The target is the chloroplastic translation initiation factor IF-1 from Viridiplantae.

Target sequence: MTTNKKENFKQNGLKLKGVVKQCLSNGMFYVKLENNFQVLAHLSGKIRRNSIRILLGDNVIVELSPYDLSRGRILYRLNQKKK

Starting minibinder sequence: SPEAEEEERRFLKERILPALKSFREMFAKILKAREAGGKGEGLPDYSKEELENIYRMFKNALKRVEKLKPSPLVEEAIKEIKEIMELIEKTIAQ

Predicted starting complex, target first:
């Protein structure tokens, strides 16, 4: 039985789609979320390890920090097919 | 220290409270959409399990805020978090 189906493997925290509005230095980005709130996000380790570039206008999934809801991390870059 | 207290107040006023209000509004819209038998356009479509995880996140956030020195800003943040948790509970009960 795979243990990844237990609720303790679900990522904690609030995730939303957003659009990258500004690229900053050091892997930091302003992202406007679906609820129109803008957050300061950094790249997740997965993004960094896979050398994925995040550019202005990209659609992303951001996981918000449970300690600071104005900050998050970019988990995935979404494809653009649905535009 | 006084500098730390002012930074905490500014952080709460300028970053945390606006975020809480934005998320409260989002969860209110999600609940309203589900009460009408659908999902809202442009709103996240959280599963029950995802809603339960988000509820726990806000419950933990509430515990942290409740430990802060009482102030009108802290009381406002507590109110917002409790409203978000109530909206999530109602959505799960749908």
């Amino acid at each position: 039985m795979t243990t990844n189906k237990k609720e303790n493997f679900k990522q904690n925290g609030l995730k939303l789609k957003g659009v990258v509005k500004q690229c900053l230095s050091n892997g930091m980005f302003y992202v406007k979320l679906e609820n129109n709130f803008q957050v300061l996000a950094h790249l997740s380790g997965k993004i960094r390890r896979n050398s994925i570039r995040i550019l202005l206008g990209d659609n992303v999934i951001v996981e918000l920090s449970p300690y600071d809801l104005s900050r998050g991390r970019i988990l995935y870059r979404l494809n653009q097919k649905k535009k | 220290s006084p500098e730390a207290e002012e930074e905490e107040r500014r952080f709460l006023k300028e970053r945390i409270l606006p975020a809480l209000k934005s998320f409260r509004e989002m969860f209110a819209k999600i609940l309203k959409a589900r009460e009408a038998g659908g999902k809202g356009e442009g709103l996240p479509d959280y599963s029950k399990e995802e809603l339960e995880n988000i509820y726990r996140m806000f419950k933990n956030a509430l515990k942290r805020v409740e430990k802060l020195k009482p102030s009108p800003l802290v009381e406002e943040a507590i109110k917002e978090i409790k409203e978000i948790m109530e909206l999530i509970e109602k959505t799960i009960a749908q």

Every structure and outcome here is a computer prediction, and none has been measured.

What does M57F do in the binder's second helix?

Result: The replacement is predicted to be neutral, and the starting sequence remains the working design. Like methionine, the ring lies against target G13, L14 and P66, and it also reaches L69. However, binder F58 loses touch with L69, and binder Y46 loses its hydrogen bond to the target's K15 backbone. The gain and losses may cancel.

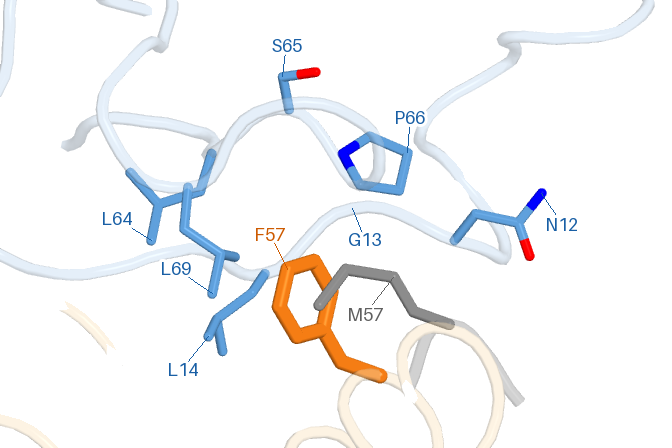
M57F beside target G13, L14, P66 and L69, with the old side chain gray, the new one orange and target residues blue. Dashes in these pictures mark polar contacts in a single prediction; the text counts only contacts that most of the models share.

How does a design with A19Y+R64F fare?

Result: It ranks far lower and is dropped. Binder A19, in the first helix, sits against target F37 and L69, while R64, in the second, hydrogen-bonds to the P66 backbone and leans on Y67. The variant has no reliable placement on the target. Tyrosine may crowd a tight spot, and phenylalanine cannot make arginine's bond, so either could be responsible.

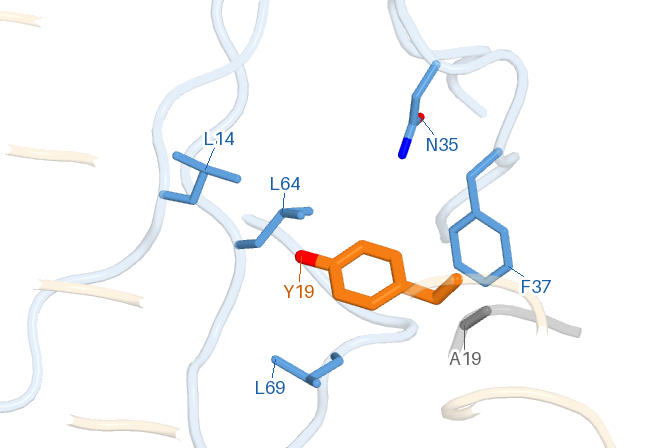
A19Y with target L14, N35, F37, L64 and L69.

What happens with F23M+M26T in the first helix?

Result: This design is much less likely to bind, by the model, and is set aside. Binder F23 covers target L14, L16, N35, L64 and L69, and M26 meets L16 and N35. No dependable bound structure emerges afterward. The short, polar threonine may cover this largely hydrophobic patch poorly, but its effect cannot be separated from that of F23M.

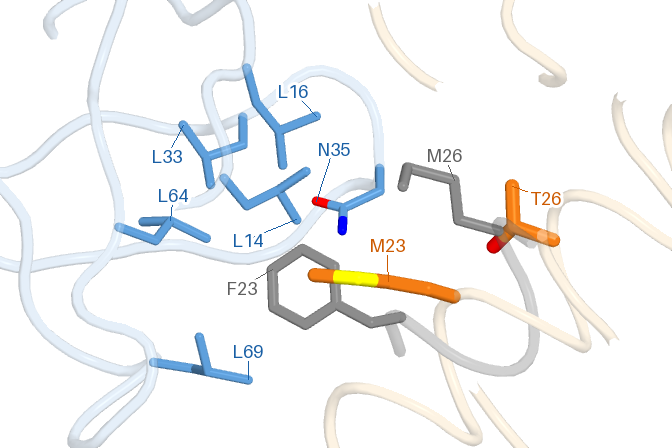
F23M+M26T near target L14, L16, N35, L64 and L69.

And F11L+R15Y, earlier in the same helix?

Result: The pair underperforms badly in silico and is not kept. Binder F11 rests against target D68. R15 forms a salt bridge with D68 and a hydrogen bond to S70, despite the like charge of target R71 nearby. The variant's position is uncertain. Losing the salt bridge is a plausible cause, though the smaller side chain at 11 may also matter.

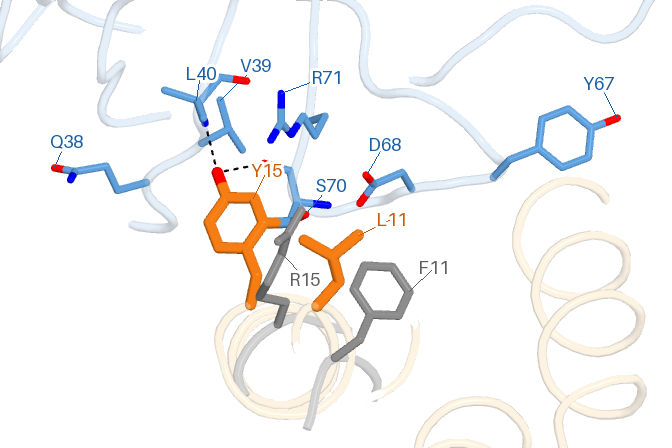
F11L+R15Y near target Y67, D68, S70 and R71.

What does R64M do by itself?

Result: It is predicted to be strongly deleterious, so arginine stays. The model no longer places the binder with confidence. Methionine is long enough to lie along target Y67, but its side chain cannot donate a hydrogen bond to the P66 backbone. That bond probably matters, and its loss could also account for the A19Y+R64F result.

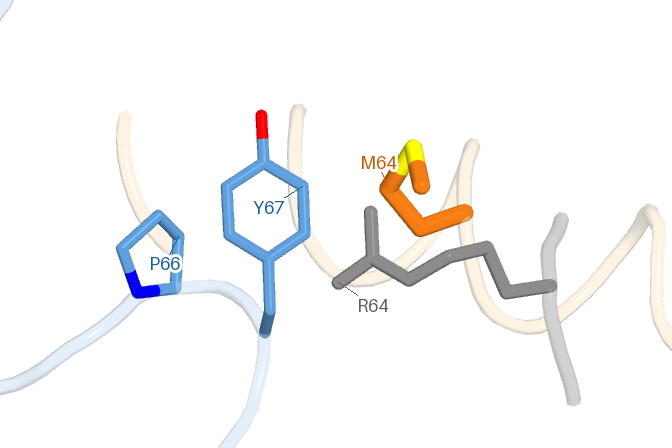
R64M beside target P66 and Y67.

How does F23L+K59E compare with the starting sequence?

Result: It ranks higher and becomes the working design. Leucine keeps phenylalanine's contacts with target L14, L64 and L69 but gives up L16 and N35. Binder position 59, in the second helix, makes no lasting contact as either residue. Elsewhere, binder P18 gains target F37 and binder N53 gains target N12, while F58 loses L69. A smaller hydrophobic residue may let the helix settle differently, but neither replacement is tested alone.

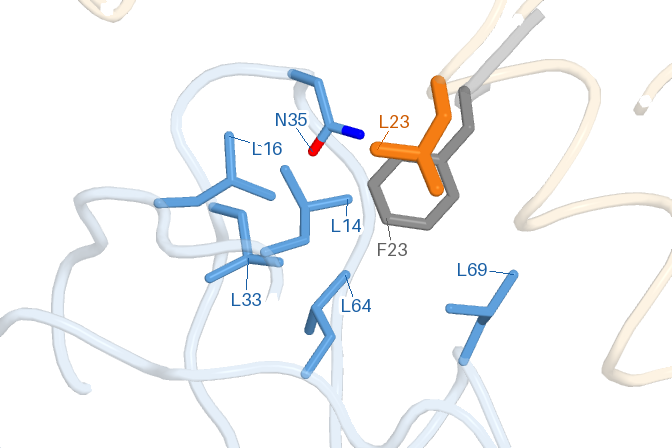
F23L among target L14, L16, N35, L64 and L69.

What about L43H, in the loop between the binder's first and second helices?

Result: The modelled interface improves, and the replacement joins the working design. Both leucine and histidine only graze target E34, so direct contact does not explain the gain. The neighboring binder residue P44 now meets target L16, which suggests a small adjustment of the loop.

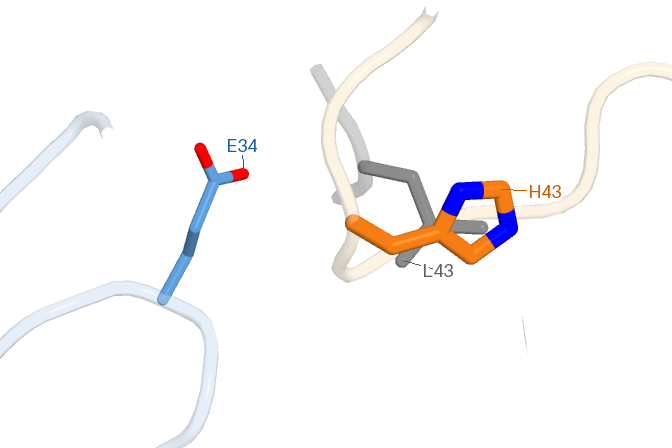
L43H near target E34.

What follows from A61M in the second helix?

Result: This design outperforms the working design in silico and takes its place. Alanine has no consistent contact with the target, whereas methionine reaches P66 and L69. Its long, flexible, nonpolar side chain probably fills space beside these hydrophobic loop residues that alanine leaves empty.

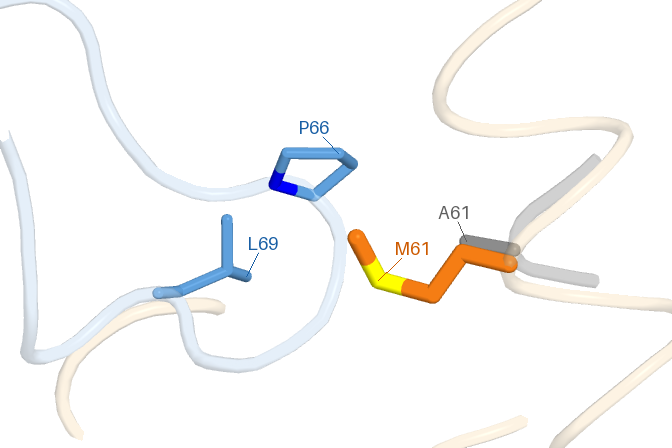
A61M beside target P66 and L69.

Does K13N+A93E, in the first and third helices, make a difference?

Result: The ranking is essentially unchanged, and the pair is not adopted. Neither binder position engages the target steadily before or after, which may be why the shift toward negative charge matters little.

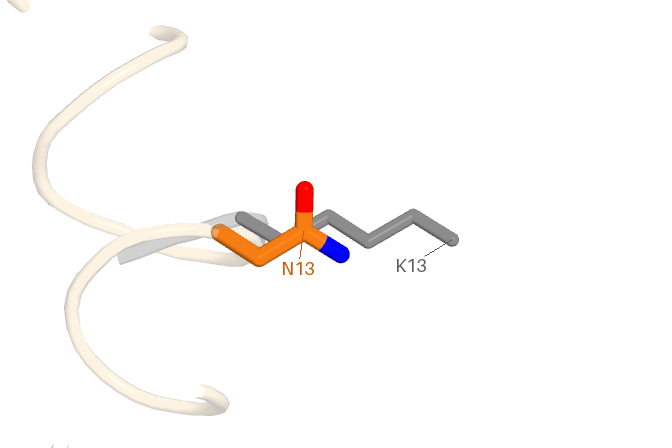
K13N, with no target residue close enough to draw.

How does T91I fare in the third helix?

Result: It is predicted to be neutral, so threonine is retained. Neither side chain makes a stable target contact, and the added hydrophobicity appears to find no partner there.

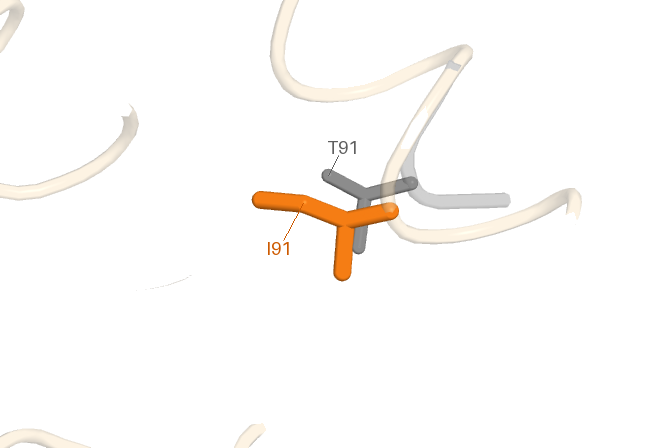
T91I, with no target residue in drawing range.

What does the model make of A19W+Y46H?

Result: The design ranks far below the working design and is discarded. Binder A19 fits against target F37 and L69, while Y46, in the loop, touches L14 and hydrogen-bonds to the K15 backbone. No trustworthy complex is predicted for the variant. Tryptophan may be too bulky, as tyrosine may be at the same position, but the shorter histidine could also fall short of Y46's partners.

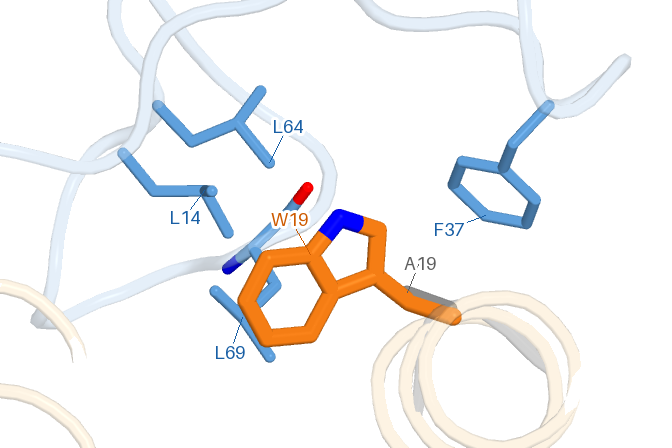
A19W laid onto the earlier design's pose, with target L14, F37, L64 and L69.

What comes of L20F+R64Y?

Result: The modelled interface deteriorates sharply, and neither replacement is kept. Binder L20, in the first helix, normally touches target L69, and R64 engages P66 and Y67. The variant cannot be positioned reliably. Tyrosine can donate a hydrogen bond, but perhaps not with arginine's geometry. Since R64M alone is also very costly, this says little about L20F.

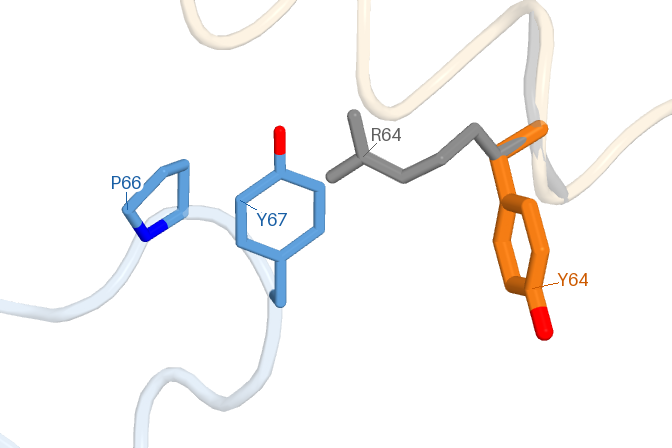
R64Y laid onto the earlier design's pose, beside target P66 and Y67.

What is the effect of L51Y+L68E, in the second helix and the loop after it?

Result: The design is about as likely to bind as before, by the model, and both leucines stay. These binder positions have no persistent target contact in either form, so the new ring and charge seem to add nothing to the interface.

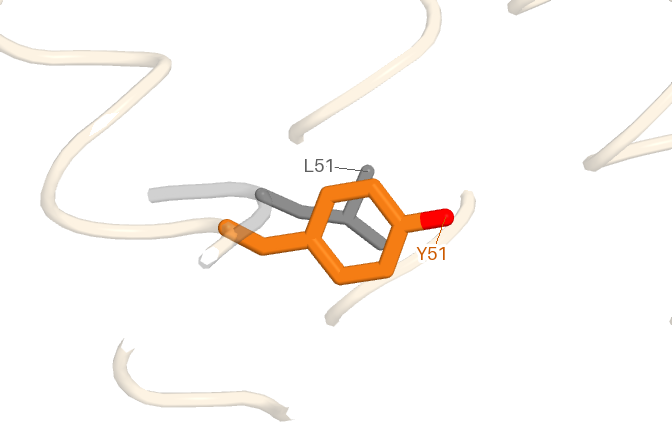
L51Y, with no target residue near enough to show.

And K69P, in that same binder loop?

Result: It performs about the same in silico and is left out. Proline removes a charge and restricts the backbone, but neither it nor lysine holds a contact with the target.

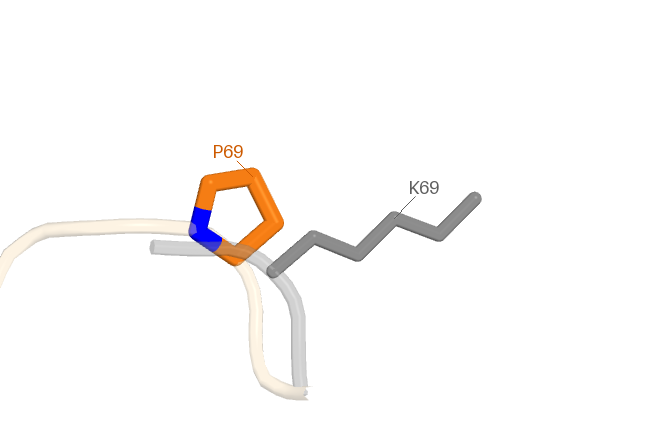
K69P, with no target residue within drawing distance.

What does A93E do without K13N?

Result: The ranking again holds level, leaving the working design as it is. Near the end of the binder's third helix, glutamate finds no steady target partner, just as alanine finds none.

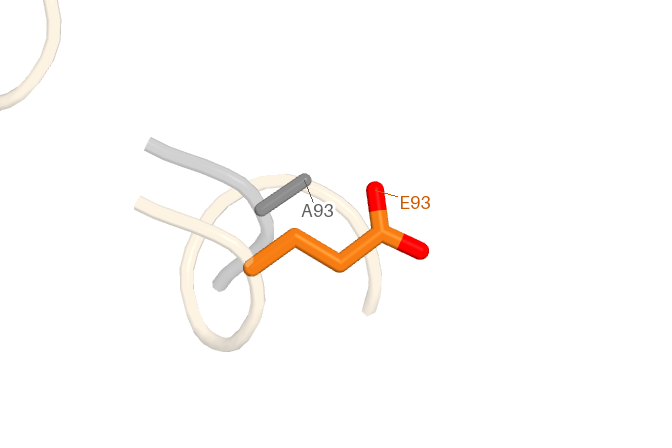
A93E, with no target residue close enough to appear.

How does S22F fare in the first helix?

Result: It is predicted to be deleterious, and serine stays. Serine touches target F37, while phenylalanine also reaches L16, L33 and E34. Binder E25 gains a hydrogen bond to target N35, and binder F27 meets L14. Yet binder P18 loses F37, M26 loses N35 and P44 loses L16. The ring may displace well-fitted neighbors, so its wider reach brings no net benefit.

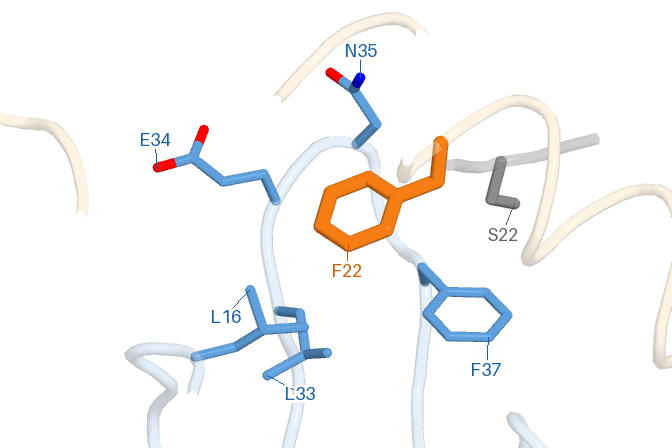
S22F among target L16, L33, E34, N35 and F37.

Which design is best overall?

It is the one carrying F23L+L43H+K59E+A61M, which ranks far higher than the start and has a confidently predicted interface.

Final sequence: SPEAEEEERRFLKERILPALKSLREMFAKILKAREAGGKGEGHPDYSKEELENIYRMFENMLKRVEKLKPSPLVEEAIKEIKEIMELIEKTIAQ

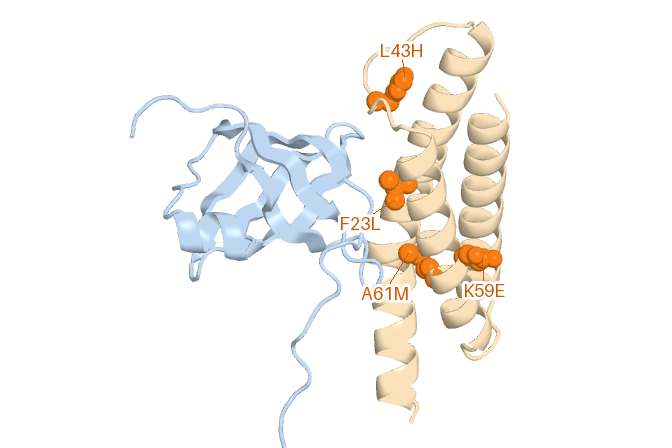
The final complex, with the target pale blue, the binder pale orange and side chains that differ from the start as orange spheres.

What does this target want from a binder?

The predictions favor nonpolar cover for target L14, L16, F37, L64, P66 and L69. Binder A19, L20, L23 and M26 supply it from the first helix, P44 and Y46 from the loop, and I54, M57, F58 and M61 from the second helix. A long hydrophobic side chain is favored at 61, and leucine at 23 does well when paired with K59E. Histidine is preferred to leucine at 43, for reasons that remain unclear.

Around this patch, the predictions favor keeping arginine at 64 for the target's P66 backbone and Y67. They also support retaining F11 and R15 at target D68, with R15 reaching S70, although those two are only tested together.

The things to avoid are replacing R64 and putting a bulky ring at 22, and probably at 19, where small residues appear to fit best beside target F37. The replacements tried at 13, 51, 68, 69, 91 and 93, away from the interface, offer no predicted gain.